# Nanobody swaps at the active site of a nematode tyrosine phosphatase

The target is a protein-tyrosine-phosphatase, possibly just one domain of it, from the nematode group Tylenchomorpha. The site takes in its phosphate-binding loop, the surrounding loops and helices, and a stretch near the N-terminus.

Target sequence: MFVPPKVPEEKPQKPTILFSICEIRPHLFIAGYGAITEKKLKDHGITHVVDCTNIPKSKCYEGIEYFDVPVDDSEMGRLNKYFESSAEFIEQAKSKGGKTIVYCAAGVSRSAALCMVYLMISEKITLEESYIVVCRARPLIAPNNGFWRQMIDFEKEKTGQNTVQLLKGMNRPVPSVYLNKSKIIGST

The starting binder is a 117-residue nanobody: QVQLQESGGGLVQAGGSLRLSCKASGITFTFDAMTWYRQAPGKERELVALILVTGDIETVDSVKGRFTISRDNVQNTVYLEMNNLKPEDTAVYYCNAADFDTEEEYWGQGTQVTVSS

Folding the sequences together gives this model.
Amino acid sequence: MFVPPKVPEEKPQKPTILFSICEIRPHLFIAGYGAITEKKLKDHGITHVVDCTNIPKSKCYEGIEYFDVPVDDSEMGRLNKYFESSAEFIEQAKSKGGKTIVYCAAGVSRSAALCMVYLMISEKITLEESYIVVCRARPLIAPNNGFWRQMIDFEKEKTGQNTVQLLKGMNRPVPSVYLNKSKIIGST
Amino acid sequence: QVQLQESGGGLVQAGGSLRLSCKASGITFTFDAMTWYRQAPGKERELVALILVTGDIETVDSVKGRFTISRDNVQNTVYLEMNNLKPEDTAVYYCNAADFDTEEEYWGQGTQVTVSS
Repeated sequence: MFVPPKVPEEKPQKPTILFSICEIRPHLFIAGYGAITEKKLKDHGITHVVDCTNIPKSKCYEGIEYFDVPVDDSEMGRLNKYFESSAEFIEQAKSKGGKTIVYCAAGVSRSAALCMVYLMISEKITLEESYIVVCRARPLIAPNNGFWRQMIDFEKEKTGQNTVQLLKGMNRPVPSVYLNKSKIIGST
Repeated sequence: QVQLQESGGGLVQAGGSLRLSCKASGITFTFDAMTWYRQAPGKERELVALILVTGDIETVDSVKGRFTISRDNVQNTVYLEMNNLKPEDTAVYYCNAADFDTEEEYWGQGTQVTVSS
């Protein structure tokens, strides 16, 4: 073992996942719950929140509109109940010149799925393309396989397309988009 | 003052299981989030799983379905149940606790997990 981990002082590192807010579009942001402070929301000009945490009475700040998505990060969670309504909420905010942040506990699964669905609806892009956009903004996103199935079904229902498949893996099915992840984020 | 102590690491054969624990001491309150990170040799530290004080959880893709995070708010302890371990899970595992109001983070010293093939 090395010296216990700590943030190096000599060179800036990637923000820790706990306190990072990532920009997907000028009007759309994604984060985990730890990044959510009144100061950070104001600094980013956030006017609207999609709260994907399943927390009773999670914090709400004055002057911000909230849309709650109380779904657990589990394969049994019915996130698809909120696909169209959360997308409409985000688009309404944009039309008023507002900015929306979408967050869940770690900004990995629930919030990622809703952002991908919003992009599919609003920009009329494929599920594959929406993953590329969100993954570039926040490389660690990984919706659970239940949410992947729901998004795949949504794309097929709305467009007739099937651009992402859950491939047979050793332990768990793997979304086909993961095969090209290194090319998406530009890492070597 | 605030101290995090990890335990439960060690050497295990592939397919095996381990339970990591991290107990926080020197405090009179419960942290807003407790998180497990890991760092393999020559790689950056990565988040493994996070649990909020309210019980809300998220885990990263590489460990979904194999690792389970939980916490005991009375004991100020976070756990990581690791099942079906693979050689690529070999790393030092670090406990992190965070206070969202002050944006303070506290780190344990780490516990080695080694998975032999």

Numbering runs sequentially along each chain rather than following an antibody scheme. All structures and changes in binding here come from computation, not experiment. Every swap is in the binder, and each candidate is compared with the working design, the best one so far.

## CDR2 and the phosphate-binding loop

The first candidate combines p.Leu50Pro, p.Leu52Arg and p.Asn96Ile, and is computed to be strongly unfavorable. In the starting design, binder Leu50 rests on target Leu18, Ala105 and Ala106, and binder Leu52 on target Tyr33 and Ala105, while binder Asn96 only grazes target Leu18. The candidate has no reliable docked model. Proline and a charged arginine seem poor matches for this nonpolar patch, but no single swap can be blamed.

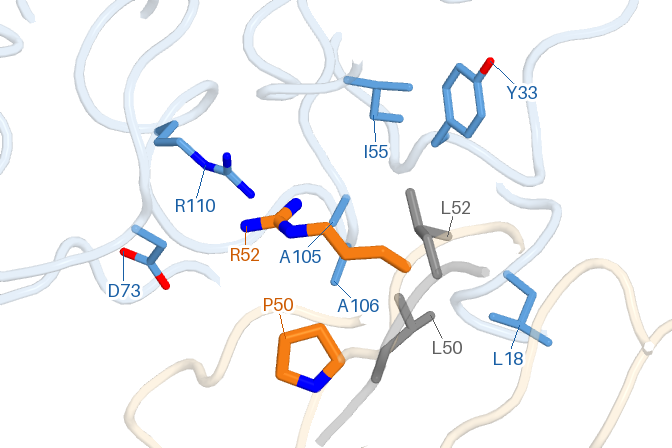
Swaps p.Leu52Arg and p.Leu50Pro overlaid on the earlier pose near target Leu18, Tyr33, Ala105 and Ala106, with old side chains gray, new ones orange and target residues blue. Only one of the repeated predictions is pictured each time, with dashes for its possible hydrogen bonds; only those that persist from model to model count as bonds in the text.

On its own, p.Glu58Pro is computed to be strongly unfavorable too. Binder Glu58 hydrogen-bonds to the backbone of target Ala106 through Ser109 and forms a salt bridge with target Arg110, much as a phosphate might. With proline, no convincing pose emerges, plausibly because the loop loses its anion and the binder's backbone is constrained.

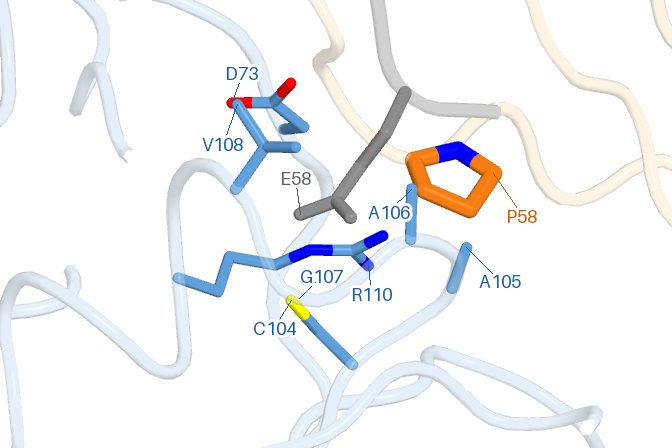
Swap p.Glu58Pro overlaid on the earlier pose, with target Asp73, Cys104 through Val108, and Arg110.

Together, p.Leu52Lys, p.Asp56Tyr and p.Ile57Leu are computed to be very unfavorable. Binder Leu52 supplies nonpolar packing, Asp56 pairs with target Arg110, and Ile57 only brushes target Asp73 and Arg110. The new complex cannot be placed with confidence. Adding a positive charge and removing a negative one near a target arginine may both contribute.

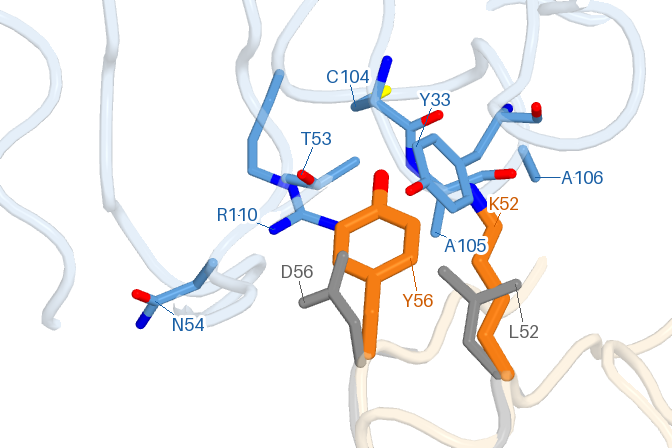
Swaps p.Asp56Tyr and p.Leu52Lys overlaid on the earlier pose, with target Tyr33, Asn54, Ala105 and Arg110.

## The Leu18 patch and the rim of the active site

In CDR3, p.Glu105Ile is computed to be unfavorable. The binder's glutamate hydrogen-bonds to target Thr16 and lies against target Phe19. Isoleucine could offer packing but no side-chain hydrogen bond, which may be why no dependable pose is found.

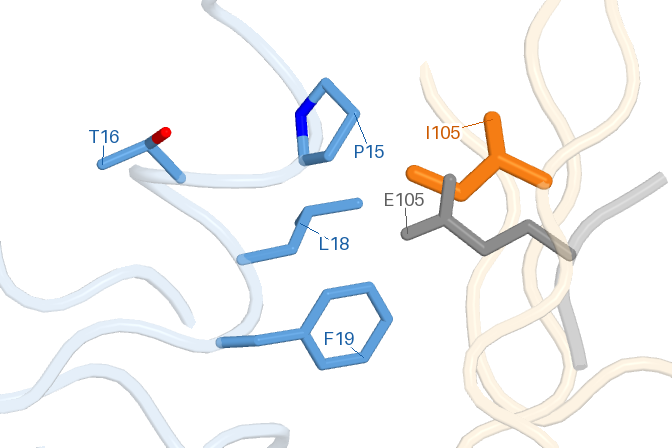
Swap p.Glu105Ile beside target Pro15, Thr16, Leu18 and Phe19.

The CDR1 swap p.Thr35Phe is likewise computed to be unfavorable. Binder Thr35 makes only glancing contact with target Leu18, and the phenylalanine version has an uncertain pose. So little contact explains little, though the ring may simply lack room.

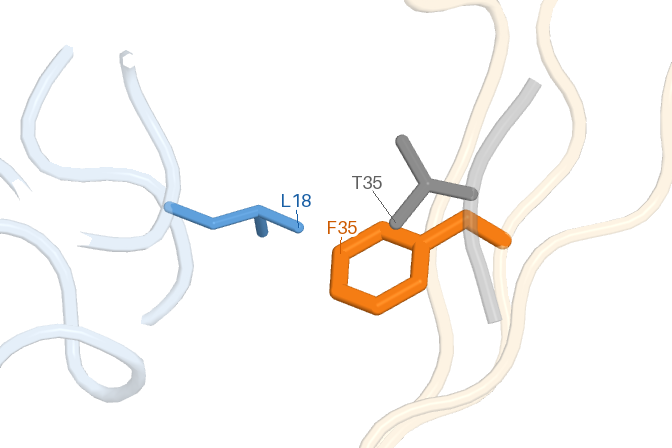
Swap p.Thr35Phe beside target Leu18.

Tested alone, p.Asp56Tyr is computed to be strongly unfavorable. Binder Asp56 sits near the like-charged target Asp72 but makes a salt bridge with target Arg110. Tyrosine gives up that charge, adds bulk and leaves no trustworthy pose, suggesting that the attraction matters more than the repulsion.

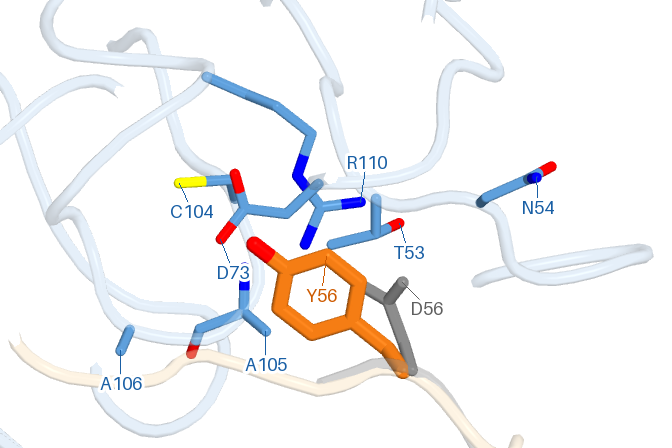
Swap p.Asp56Tyr overlaid on the earlier pose, with target Thr53, Asn54, Asp73 and Arg110.

The next candidate, p.Val53Ser, is computed to be favorable and becomes the working design. Neither side chain at this CDR2 position keeps steady contact with the target. Elsewhere, binder Asp61 gains a salt bridge with target Arg172. The effect may be indirect, as nothing local accounts for it.

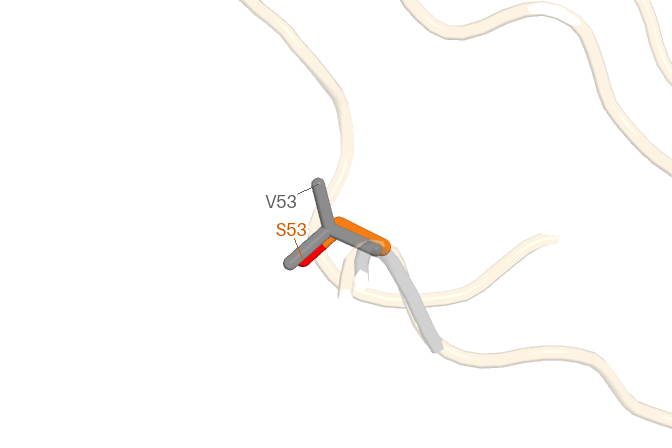
Swap p.Val53Ser, with no target residue close enough to draw.

## CDR3 and its neighbors across the Phe19 and Tyr33 surface

With p.Phe100Arg, the change is computed to be favorable, and it is carried forward. The binder's phenylalanine packs against target Phe19, Tyr33 and Gly34. Arginine lets go of Phe19, keeps the other packing, and hydrogen-bonds to target Tyr33 and the Ile36 backbone. A long side chain with a donor tip seems to suit this spot, even though binder Ile57 and Glu58 lose hydrogen bonds to target Arg110.

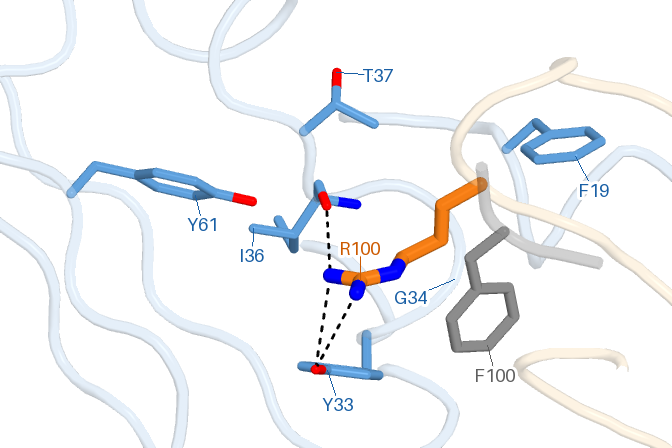
Swap p.Phe100Arg among target Phe19, Tyr33, Gly34, Ile36 and Thr37.

Nearby, p.Ala98Trp is computed to be favorable and joins the working design. Binder Ala98 reaches only target Phe19, whereas tryptophan also covers target Pro15 and Gly34 and hydrogen-bonds to the Gly34 backbone. The indole probably fills open space while supplying a useful donor. In CDR2, Ile57 regains its backbone bond to target Arg110, and Glu58 trades a bond to target Gly107 for one to Ala105.

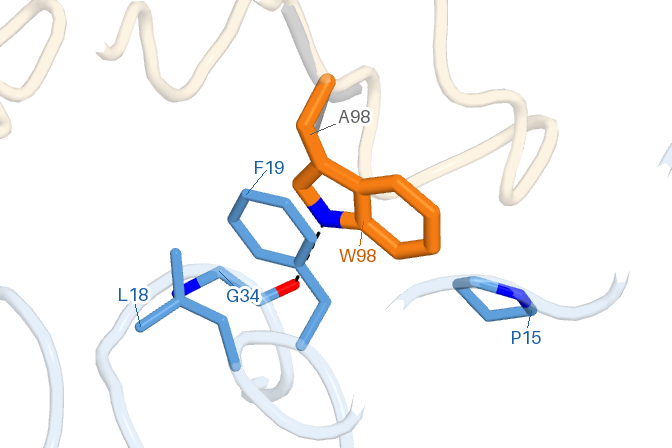
Swap p.Ala98Trp with target Pro15, Leu18, Phe19 and Gly34.

One position along, p.Asp99Glu is computed to be neutral, so the working design stands. Neither acid engages the target steadily, and the extra length seems to reach nothing useful.

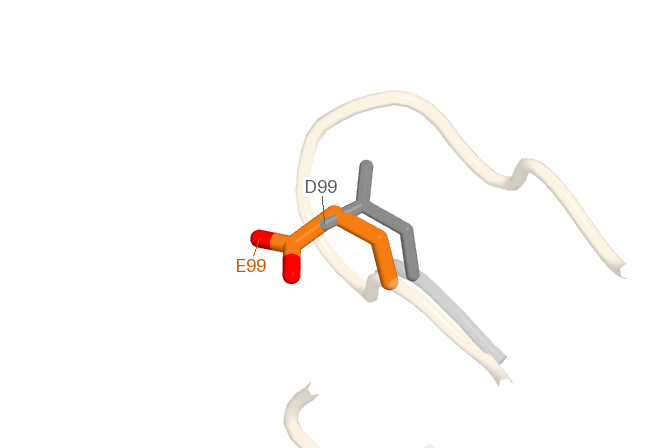
Swap p.Asp99Glu, with no target residue near enough to show.

A candidate carrying p.Leu50Gly, p.Asp56Tyr and p.Trp98Gln is computed to be strongly unfavorable. It removes the leucine over target Leu18, Ala105 and Ala106, the acid paired with target Arg110, and the ring on target Phe19. No credible pose remains. Since p.Asp56Tyr is very costly alone, this says little about the other swaps.

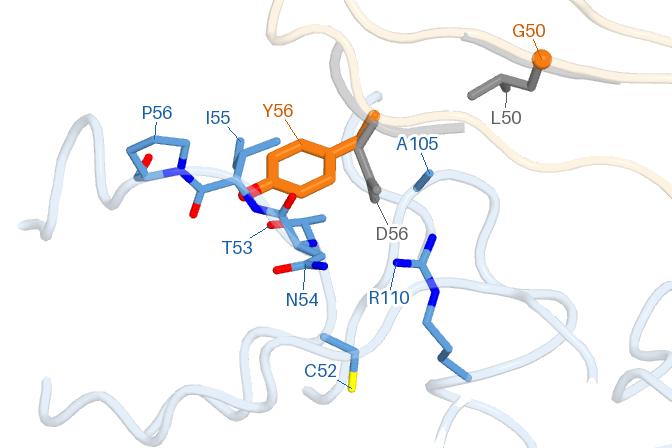
Swaps p.Asp56Tyr and p.Leu50Gly overlaid on the earlier pose, with target Thr53, Asn54, Ala105 and Arg110.

Back in CDR3, p.Glu105Asn is computed to be strongly unfavorable. Binder Glu105 hydrogen-bonds to both the side chain and backbone of target Thr16 and leans on Phe19. Asparagine merely skims target Pro15 and Phe19, and binder Trp98 loses its contact with Pro15. Taken with the isoleucine result, this suggests that polarity alone is not enough and that glutamate's reach or charge is needed.

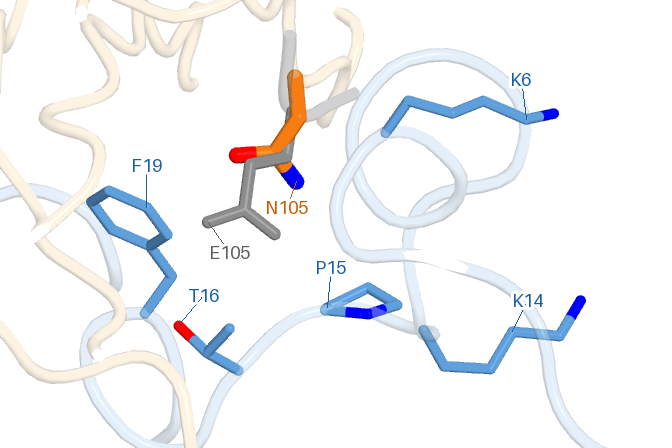
Swap p.Glu105Asn near target Lys14, Pro15, Thr16 and Phe19.

The swap p.Arg100Tyr is also computed to be very unfavorable. Tyrosine packs on target Gly34, Ile36 and Thr37 but makes neither of arginine's hydrogen bonds, to target Tyr33 and the Ile36 backbone. Binder Asp61 also loses a bond to target Asn145. Arginine now leads both aromatics tried here, probably because its flexible chain can put donors where a ring cannot.

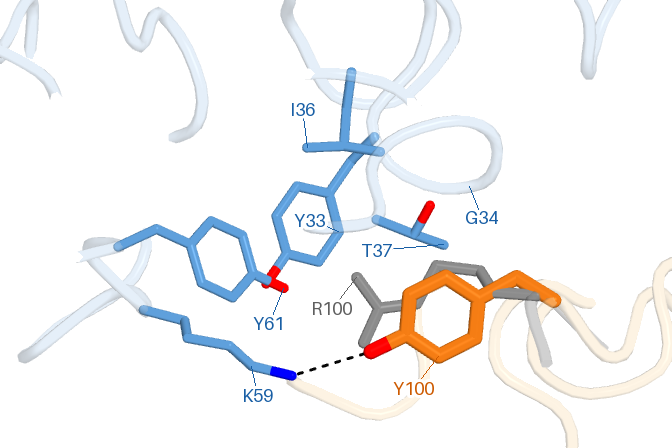
Swap p.Arg100Tyr with target Tyr33, Gly34, Ile36 and Thr37.

## The CDR2 face and the loops around it

For p.Leu50Ile, the effect is computed to be neutral, and leucine stays. Isoleucine keeps the packing on target Ala105 and Ala106 but not Leu18, while binder Glu58 loses bonds to the backbone of target Ala105 and Ser109. Similar size and nonpolar character apparently suffice despite these losses.

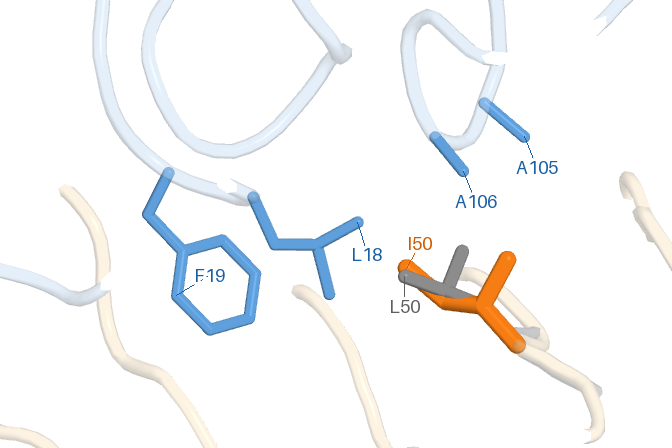
Swap p.Leu50Ile with target Leu18, Phe19, Ala105 and Ala106.

The combination of p.Thr28Ser, p.Leu52Ile and p.Thr54Met is computed to be favorable, and all three enter the working design. Binder position 28 has no steady contact before or after. Ile52 packs on target Tyr33 and Ala105 as leucine does, and Met54 takes over threonine's contact with target Ile55. The backbone of binder Thr59 gains a hydrogen bond to target Asp73. Methionine may be a better nonpolar partner for Ile55, but the credit cannot be divided.

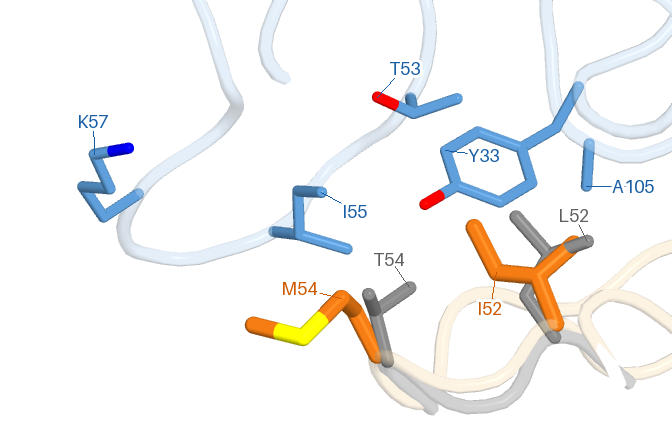
Swaps p.Leu52Ile and p.Thr54Met with target Tyr33, Thr53, Ile55 and Ala105.

Made together, p.Ile52Glu, p.Glu58Tyr and p.Arg100Lys are computed to be unfavorable. Binder Glu52 still meets target Tyr33 and Ala105 but brings a charge to that patch. Tyr58 packs on the phosphate-binding loop without glutamate's bonds to the target Ala106 and Ser109 backbone, and binder Thr59 loses its bond to target Asp73. Lys100 preserves arginine's hydrogen bonds, so the CDR2 swaps are the likelier cause, though none is isolated.

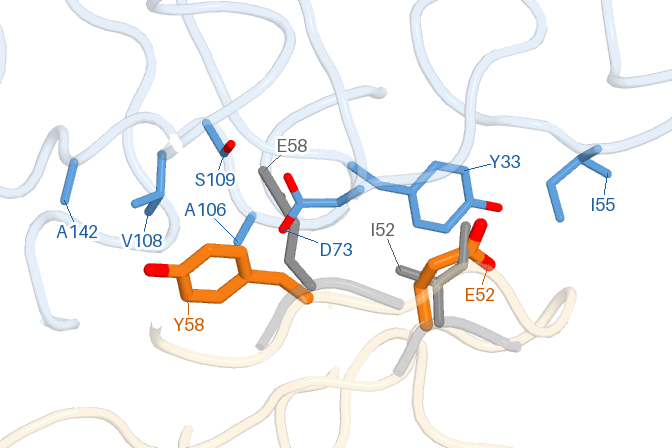
Swaps p.Glu58Tyr and p.Ile52Glu with target Tyr33, Asp73, Ala106, Val108 and Ser109.

At the edge of CDR3, p.Asp101Ser is computed to make no real difference and is not kept. The aspartate only just reaches target Thr37 and serine has no lasting contact, so there seems little to lose.

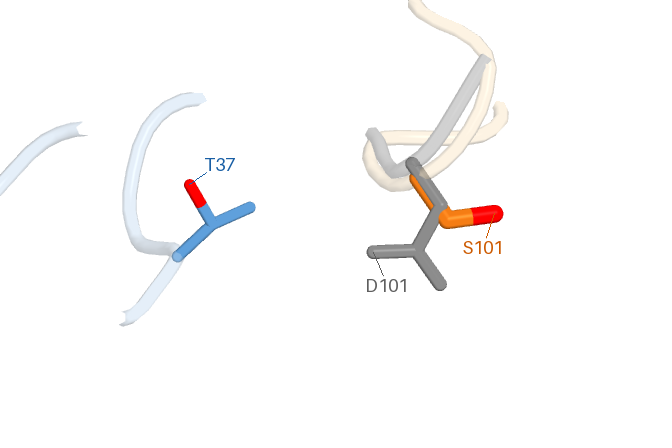
Swap p.Asp101Ser beside target Thr37.

The swap p.Leu50Tyr is computed to be strongly unfavorable. Tyrosine retains leucine's contacts, adds target Phe19 and hydrogen-bonds to the target Ala105 backbone. However, binder Glu58 loses its hold on target Ser109, and Thr59 its bond to target Asp73. The ring may push CDR2 out of position. That remains an inference, since isoleucine also costs a Ser109 bond without a penalty.

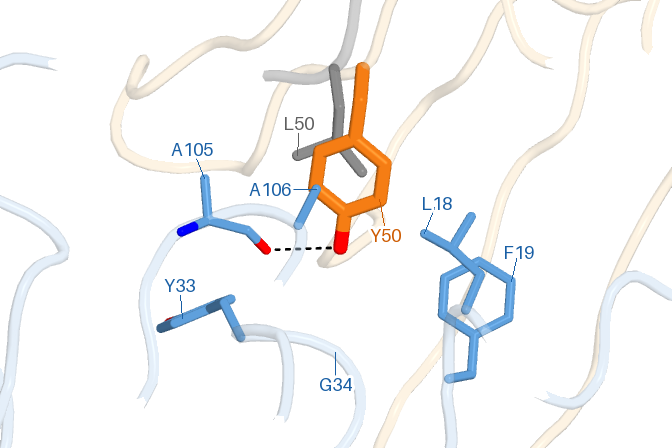
Swap p.Leu50Tyr with target Leu18, Phe19, Tyr33, Ala105 and Ala106.

## The whole interface and what the target wants

The best design overall carries p.Thr28Ser, p.Leu52Ile, p.Val53Ser, p.Thr54Met, p.Ala98Trp and p.Phe100Arg. It is computed to be far more favorable than the start, with a confidently predicted interface.

Final sequence: QVQLQESGGGLVQAGGSLRLSCKASGISFTFDAMTWYRQAPGKERELVALIISMGDIETVDSVKGRFTISRDNVQNTVYLEMNNLKPEDTAVYYCNAWDRDTEEEYWGQGTQVTVSS

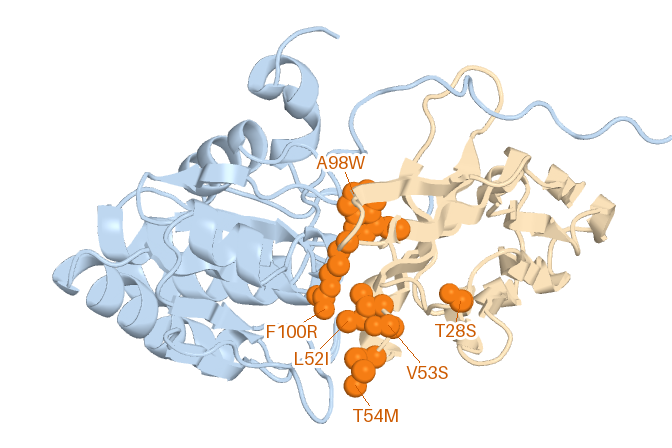
The final complex, with the target pale blue, the binder pale orange and side chains that differ from the start as orange spheres.

At the active site, the predictions favor binder acids: Asp56 paired with target Arg110, and Glu58 accepting hydrogen bonds from the loop backbone. Beside them, they favor medium-sized aliphatic residues at binder positions 50 and 52, over target Ala105 and its neighbors. Met54 on target Ile55 fits too, though it is never tested alone. Framework Asp61 and Lys64 add modelled salt bridges to target Arg172 and Asp73, but no swap probes them.

In CDR3, the predictions favor a large ring with a donor at 98, against target Phe19 and Gly34, and a long, basic donor at 100, by target Tyr33 and Ile36. They also favor glutamate at 105, reaching target Thr16. Binder positions 99 and 101 tolerate the modest swaps tried.

On the same computed evidence, avoid proline at binder position 58, aromatic rings at 35, 50, 56 and 100, and isoleucine or asparagine at 105. Charge at 52 is suspect, though seen only in combinations. Extra contact at one position is no guarantee of better predicted binding, so check that the surrounding hydrogen bonds survive.